The target is a tRNA methyltransferase from Bacillaceae, possibly a single domain of it.

Target sequence: MKLIQNMVNYKVNIITGAELFKYARQFNVKISREDAEKIADYVRGKQLDIFDDEARSKALKDIAKITSPLTAKEINRVFVLLAK

Starting antibody Fv, numbered sequentially along each chain: VH: QVQLVQSGAEVKKPGASVKVSCKASGYTFTAYAIHWVRQAPGQGLEWMGRILVFLNDPKYAPRLQDRVTMTRDTSTSTVYMELSSLRSEDTAVYYCARASSTTLDYWGQGTTVTVSS VL: DVVMTQSPLSLPVTLGQPASISCKSSQSLEFFEGEQYLNWFQQRPGQSPRRLIYEASNRDSGVPDRFSGSGSGTDFTLKISRVEAEDVGVYYCMQWRKLPLTFGQGTRLEIK

Co-folded model of the target and the binder:
């Protein structure tokens, strides 16, 4: 349902590093607290649509640059669990 | 060990509904989506839809969206798939499958639904 | 929808010989960092599907090393280096790049 997707995207747009770290652990995805902070800073205010593959791919490339390719692959595991 | 155990075989008449259960065990139920895939006799696999258990958010195949409902009960770790207005072409084995971050990794044993007049 | 096309649809193989199954998609299945959103499943007679390979080339736990997957983009291959009697069944590729999930038609492997 698009309403639920809009709610998830809104949460991502305002997410803190502490929240991101918590959610990653809930899905058994391993990222460091430091990387969670960098990712949260990157995504905040971007109006990212994680359900749009092109937008998500672009964001993951940027996240890989500010953290690492491995961390970006791990965060994408969370996105897949939320979208697929 | 991850297990998905489905309810037993069903025989239905055209126009009826069927509700198949899929009970999950051996993992954190809410952390994974459950998908439903069916297989008509001698045919391949057809995706019906999935439910994101954590969000309670279903998404259905467009061909079936008017007739299929997926729900979950977190207290019993069970997902349900209900298909209404049954037709003879709905005769199939219905599978539930867990979707990890690399999608369908574990499958239920299947539930045979036979629709005959 | 992403269309998945398998060949051959019927594959008689002599016991102990190699087997190869092709799967082609109507759209690229590549995503971030070259990940290929393509899985392979085995369905033995009378059984549920079992995942063999995820992301084109990663063997699932407990899958014999005679099974291997390769390919990228739109062209993928499942290989069995030496076919054993237990390998009889139908093999499916599945894309998960987009919903709806779509499967190839299946390749029926038999010992001749």
């Amino acid at each position: 349902m698009k309403l639920i997707q809009n709610m998830v995207n809104y949460k991502v747009n305002i997410i803190t590093g502490a929240e991101l770290f918590k959610y990653a652990r809930q899905f058994n995805v391993k990222i460091s607290r430091e990387d969670a902070e960098k990712i949260a800073d990157y995504v905040r205010g971007k109006q990212l649509d994680i359900f749009d593959d092109e937008a998500r791919s672009k964001a993951l490339k940027d996240i890989a640059k500010i953290t690492s390719p491995l961390t970006a692959k791990e965060i994408n595991r969370v996105f897949v669990l939320l979208a697929k | 060990q991850v297990q998905l155990v489905q309810s037993g075989a069903e025989v239905k008449k055209p126009g009826a509904s069927v509700k198949v259960s899929c009970k999950a065990s051996g993992y954190t139920f809410t952390a994974y989506a459950i998908h439903w895939v069916r297989q008509a006799p001698g045919q391949g696999l057809e995706w019906m839809g999935r439910i994101l258990v954590f969000l309670n958010d279903p998404k259905y195949a467009p061909r079936l969206q008017d007739r299929v409902t997926m729900t979950r009960d977190t207290s019993t770790s069970t997902v349900y798939m209900e298909l209404s207005s049954l037709r003879s072409e709905d005769t199939a084995v219905y599978y539930c499958a867990r979707a990890s971050s690399t999608t369908l990794d574990y499958w239920g044993q299947g539930t045979t639904v036979t629709v005959s007049s | 929808d992403v269309v998945m096309t398998q060949s051959p649809l019927s594959l008689p193989v002599t016991l102990g010989q190699p087997a190869s199954i092709s799967c082609k998609s109507s759209q690229s299945l590549e995503f971030f960092e070259g990940e290929q959103y393509l899985n392979w499943f085995q369905q033995r007679p009378g059984q549920s599907p079992r995942r063999l390979i995820y992301e084109a080339s990663n063997r699932d736990s407990g899958v014999p090393d005679r099974f291997s997957g390769s390919g990228s983009g739109t062209d993928f291959t499942l290989k069995i280096s030496r076919v054993e009697a237990e390998d009889v069944g139908v093999y499916y590729c599945m894309q998960w790049r987009k919903l709806p999930l779509t499967f190839g038609q299946g390749t029926r492997l038999e010992i001749k």

Every structure and effect described here comes from computational prediction, not from measurement.

If heavy-chain D57→W/S101→V were made, would binding to the target suffer?

Prediction: No, binding is expected to improve. D57 touches only target I4, whereas the broad tryptophan ring also reaches Q5 and F51. V101 keeps the serine's contacts with target R77 and L81 and adds V29. Burying more nonpolar surface probably helps, though either substitution could be responsible. This mutant becomes the reference.

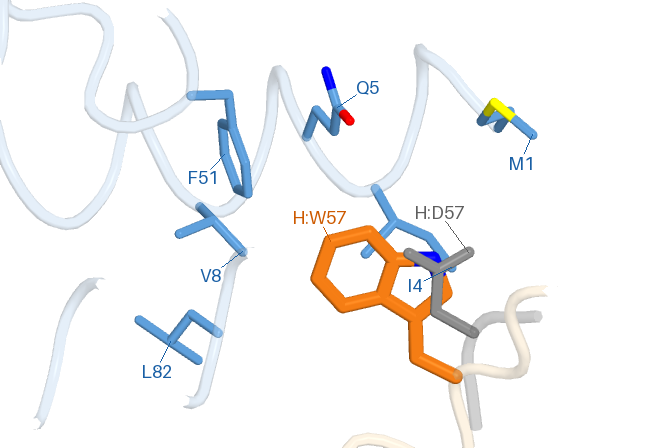
Heavy-chain D57→W near target I4, Q5 and F51, with the old side chain gray, the new one orange and target residues blue. Here and below, any dashes link polar atoms that lie close in one sampled model; only those that persist from model to model count as bonds in the text.

Does heavy-chain A31→S/light-chain W96→F impair binding?

Prediction: No, it improves modelled binding. A31 only grazes the target, while serine hydrogen-bonds to the backbone of target Q26, and neighbouring heavy-chain T30 gains a bond to Q26 too. The smaller ring at light-chain 96 rests against target K84 instead of V80. Both substitutions are carried into the reference.

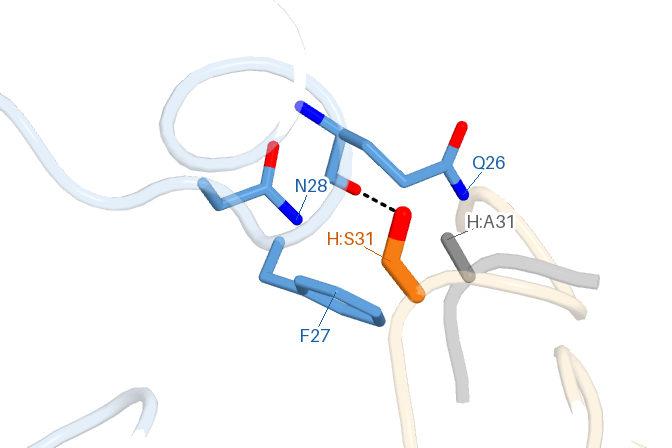
Heavy-chain A31→S beside target Q26, F27 and N28.

How does heavy-chain T30→Y/Y32→L change binding?

Prediction: It severely erodes computed binding. T30 hydrogen-bonds to target Q26, but tyrosine finds no lasting contact, and the bond from heavy-chain S31 also goes. L32 loses Y32's faint contact with target N28. Disrupting this polar patch is the likely cost. The reference stands.

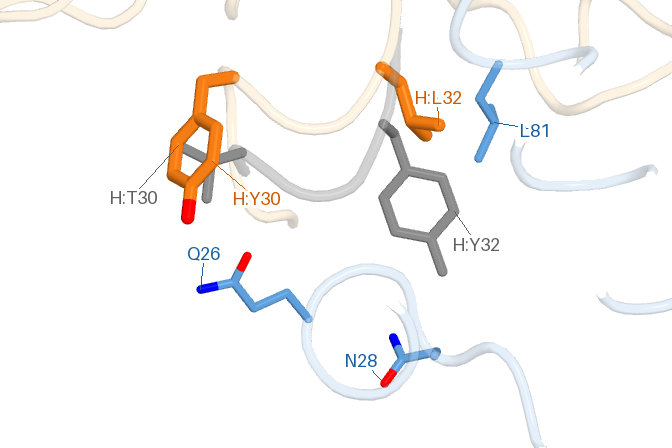
Heavy-chain T30→Y/Y32→L with target Q26, N28 and L81.

Would binding suffer if heavy-chain W57→L were made?

Prediction: Yes, predicted binding suffers greatly. Leucine keeps target F51 and picks up M1 but leaves I4 and Q5. Heavy-chain T30 and S31 also lose bonds to target Q26, suggesting that the tryptophan helps position the wider interface. W57 stays.

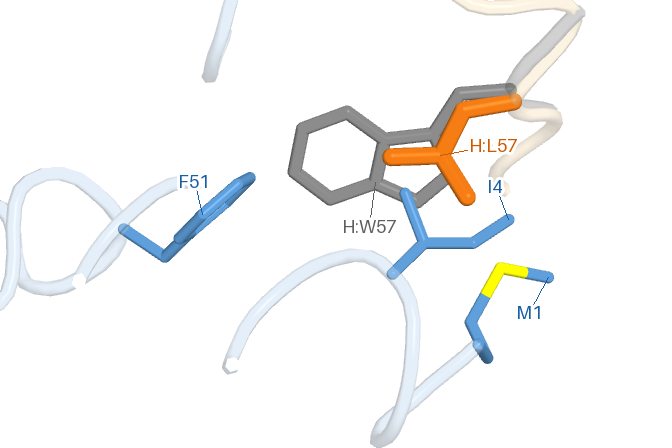
Heavy-chain W57→L near target M1, I4 and F51, with the old binder superimposed on the new pose.

Does heavy-chain T30→L/S31→Y impair binding?

Prediction: Yes, modelled binding is badly impaired. Y31 preserves the bond to the backbone of target Q26 and lies against Q26 and F27, but L30, lacking threonine's hydroxyl, disengages. The extra packing apparently cannot offset this and other lost contacts, and the reference is unchanged.

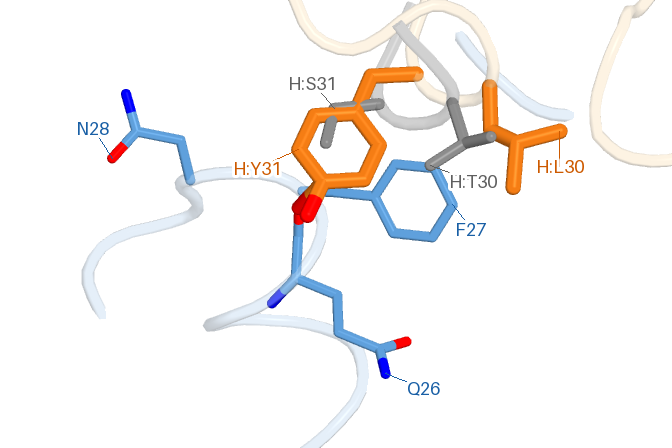
Heavy-chain T30→L/S31→Y with target Q26, F27 and N28.

What does heavy-chain S31→V/Y32→L do to binding?

Prediction: It sharply lowers expected binding. Valine trades serine's hydrogen bond to target Q26 for contact with F27, while L32 merely brushes target L81. Heavy-chain T30 also loses a bond to Q26, again suggesting that polar contacts matter here. Neither substitution is kept.

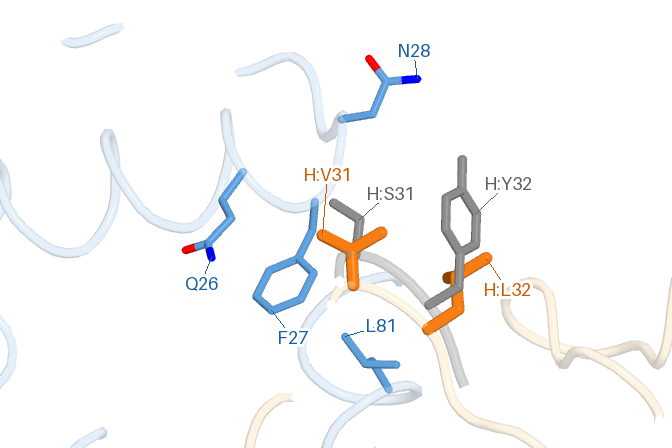
Heavy-chain S31→V/Y32→L near target Q26, F27, N28 and L81.

If heavy-chain S31→G/light-chain F31→H were made, would binding suffer?

Prediction: Yes, computed binding falls steeply. Glycine gives up the bond to target Q26. Light-chain F31 lies along target D53, R56, S57 and L60, whereas the more polar histidine hydrogen-bonds to N76 instead. The salt bridge from light-chain R97 to target D53 also breaks. Either substitution could dominate, and both are dropped.

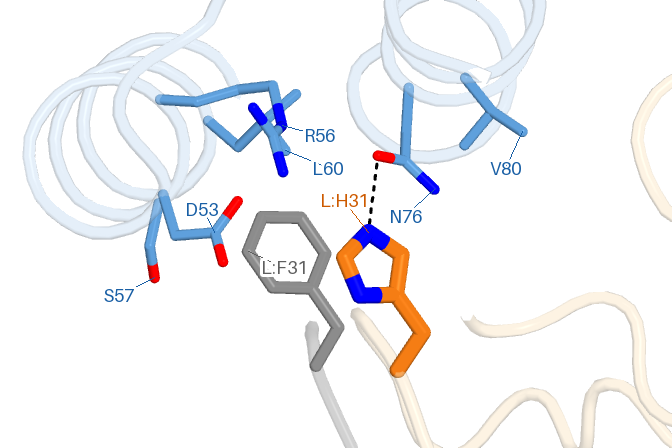
Light-chain F31→H among target D53, R56, S57, L60 and N76.

Does heavy-chain T30→I/S31→D impair binding?

Prediction: Yes, predicted binding is impaired. Both positions lose their hydrogen bonds to target Q26, with I30 only skimming the surface and D31 leaning on target F27. Isoleucine is branched like threonine, so similar shape without the hydroxyl may be insufficient. The reference holds.

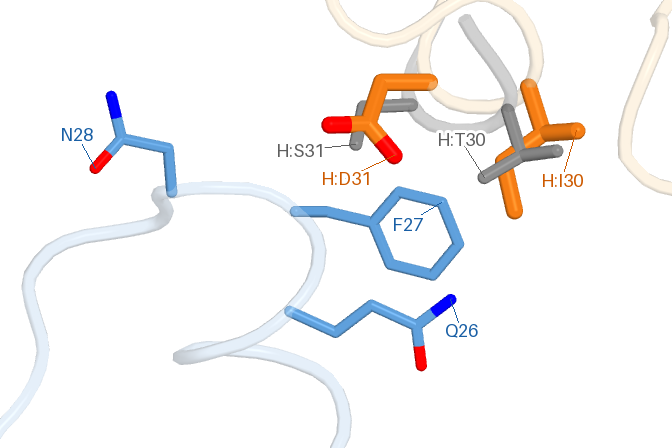
Heavy-chain T30→I/S31→D beside target Q26, F27 and N28.

How does heavy-chain V101→G change binding?

Prediction: It boosts modelled binding. Valine presses against target R77, while glycine hardly meets the target. However, heavy-chain T102 and light-chain F96 now both contact target V80. Removing the side chain plausibly lets these loops settle against the helix. This mutant is the new reference.

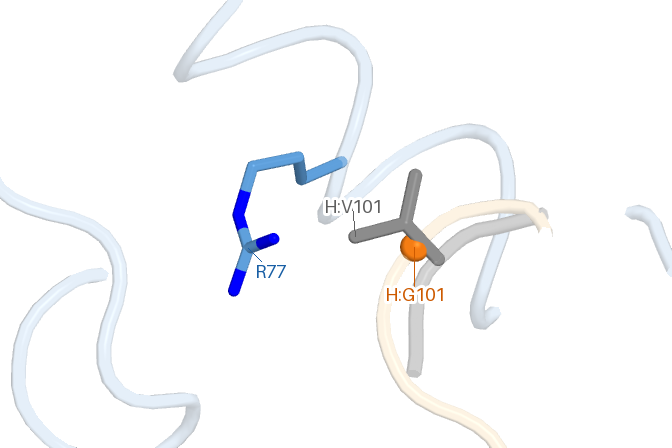
Heavy-chain V101→G next to target R77.

Would binding suffer with heavy-chain S31→R/A99→T?

Prediction: Yes, binding is expected to weaken. R31 still bonds to the backbone of target Q26, but heavy-chain T30 and Y32 lose their bonds to target Q26 and N28. Position 99, previously without steady contact, gains only a light touch on target L81. Arginine may unsettle its loop, although its effect is not isolated. The reference remains.

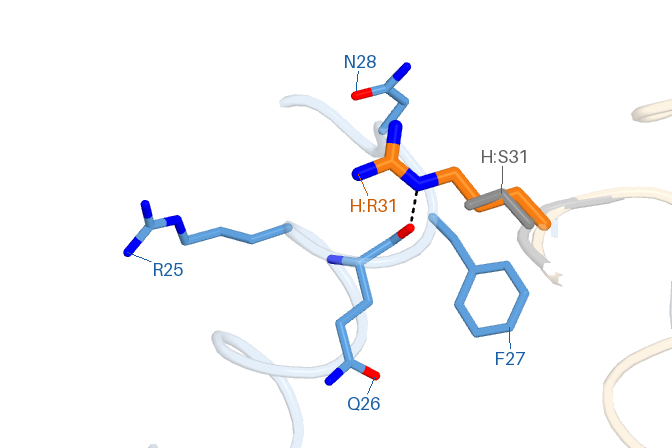
Heavy-chain S31→R with target R25, Q26, F27 and N28.

Does heavy-chain W57→S impair binding?

Prediction: Yes, computed binding declines. Serine scarcely reaches target I4 and loses Q5 and F51, supporting the value of a broad ring here. The larger leucine costs more against its own reference, so size alone does not explain the pattern. W57 is retained.

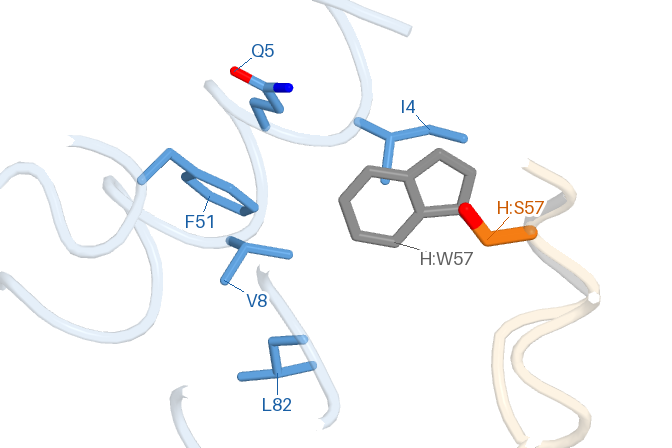
Heavy-chain W57→S near target I4, Q5 and F51.

How does heavy-chain L52→I/G101→Q affect binding?

Prediction: It greatly weakens predicted binding. Isoleucine keeps target L82 but exchanges L81 for K84, and glutamine restores side-chain contact with target R77. Despite new bonds elsewhere, heavy-chain T30 and R50 lose theirs to target Q26 and L82. Renewed bulk at 101 or altered branching at 52 may shift the fit. Neither is adopted.

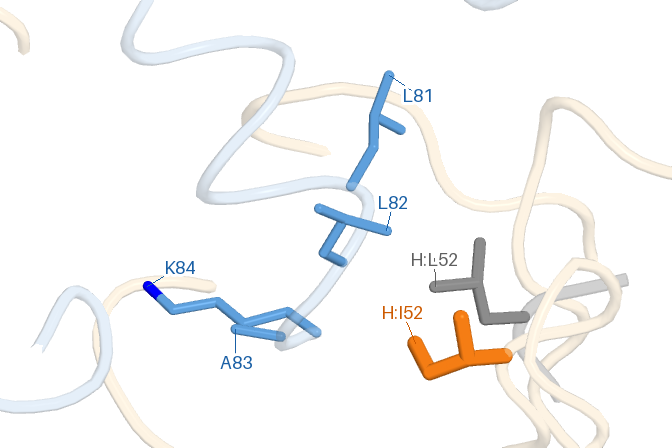
Heavy-chain L52→I beside target L81, L82, A83 and K84.

If heavy-chain R50→Y were made, would binding suffer?

Prediction: Yes, modelled binding suffers severely. Arginine hydrogen-bonds to the backbone of target L81, L82 and K84, while tyrosine holds only K84. The salt bridge from light-chain K98 to target D53 also disappears. Arginine's positive, donor-rich tip probably suits the exposed carbonyls at the helix end. R50 stays.

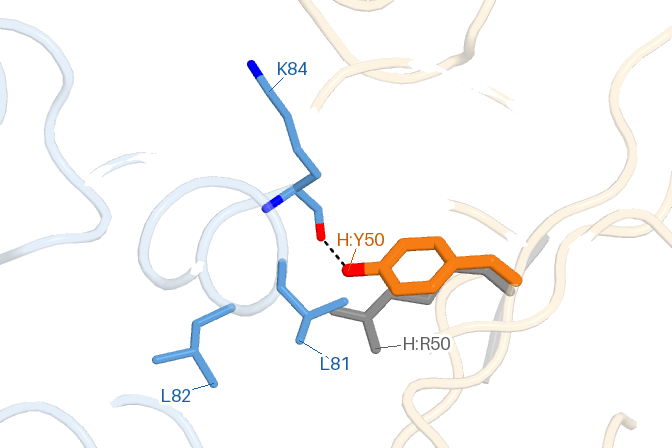
Heavy-chain R50→Y with target L81, L82 and K84.

Does heavy-chain S31→P/light-chain F96→Y impair binding?

Prediction: Yes, expected binding drops. Proline, with neither a hydroxyl nor a backbone NH, contacts target F27, and heavy-chain positions 30 and 31 both stop bonding to target Q26. Light-chain Y96 keeps target V80 but no longer rests on K84. Either loss could matter, and the reference is kept.

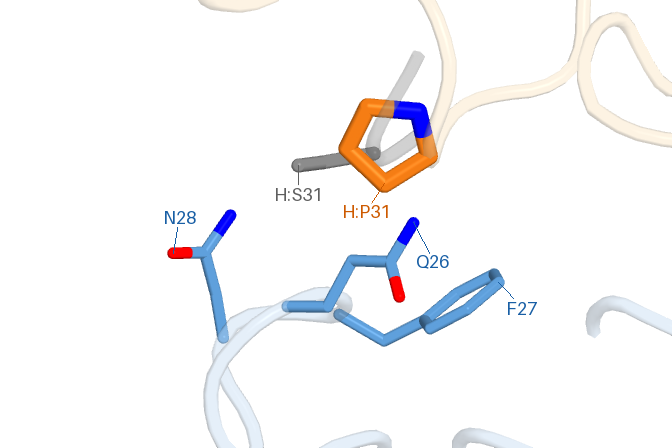
Heavy-chain S31→P near target Q26, F27 and N28.

What does heavy-chain F54→R/light-chain F32→Y do to binding?

Prediction: It erodes computed binding. R54 stays against target Q26 and F27 and bonds to the Q26 backbone, but loses Y23, while heavy-chain T30 loses its bonds to Q26. Light-chain Y32 keeps target L60, K61 and A72 but releases K73. The new bond seemingly fails to repay these losses, and the mutant is set aside.

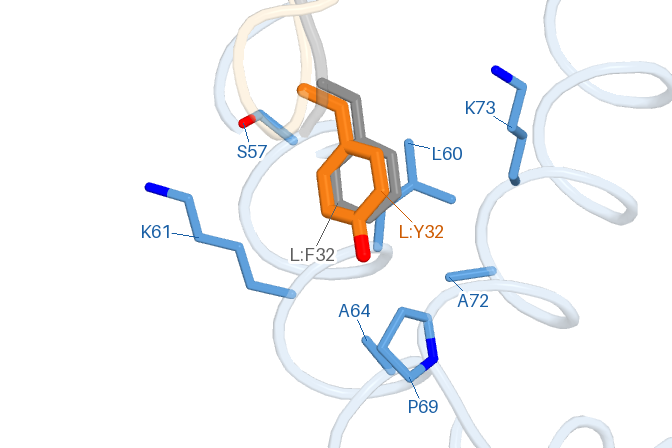
Light-chain F32→Y among target L60, K61, A72 and K73.

The best design combines heavy-chain A31→S/D57→W/S101→G with light-chain W96→F and is predicted to bind far better than the starting antibody.

Final sequence: VH: QVQLVQSGAEVKKPGASVKVSCKASGYTFTSYAIHWVRQAPGQGLEWMGRILVFLNWPKYAPRLQDRVTMTRDTSTSTVYMELSSLRSEDTAVYYCARASGTTLDYWGQGTTVTVSS VL: DVVMTQSPLSLPVTLGQPASISCKSSQSLEFFEGEQYLNWFQQRPGQSPRRLIYEASNRDSGVPDRFSGSGSGTDFTLKISRVEAEDVGVYYCMQFRKLPLTFGQGTRLEIK

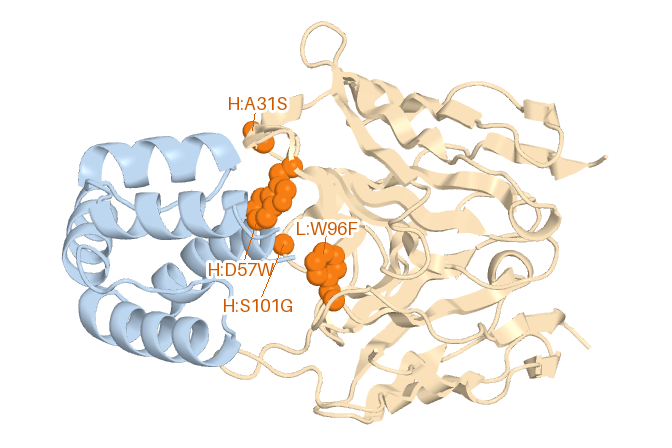
The final complex, with the target pale blue, the binder pale orange and side chains that differ from the start as orange spheres.

For this target, the predictions most directly favor three heavy-chain features, each tested alone: arginine at 50 to bond with the target's C-terminal backbone, tryptophan at 57 to cover target I4, Q5 and F51, and glycine rather than valine at 101, beside target R77 and V80.

Paired substitutions give less certain support to small hydroxyl side chains at heavy-chain 30 and 31, facing target Q26, and tyrosine at 32, facing target N28. They likewise favor heavy-chain L52 on target L81 and L82, heavy-chain F54 on target Y23 and F27, and phenylalanines at light-chain 31, 32 and 96, around target L60 and V80. Light-chain R97 and K98, never varied, supply salt bridges to target D53.

The predictions disfavor replacing heavy-chain R50 or W57, adding bulk at heavy-chain 101, and trading the hydrogen bonds to target Q26 for nonpolar contact.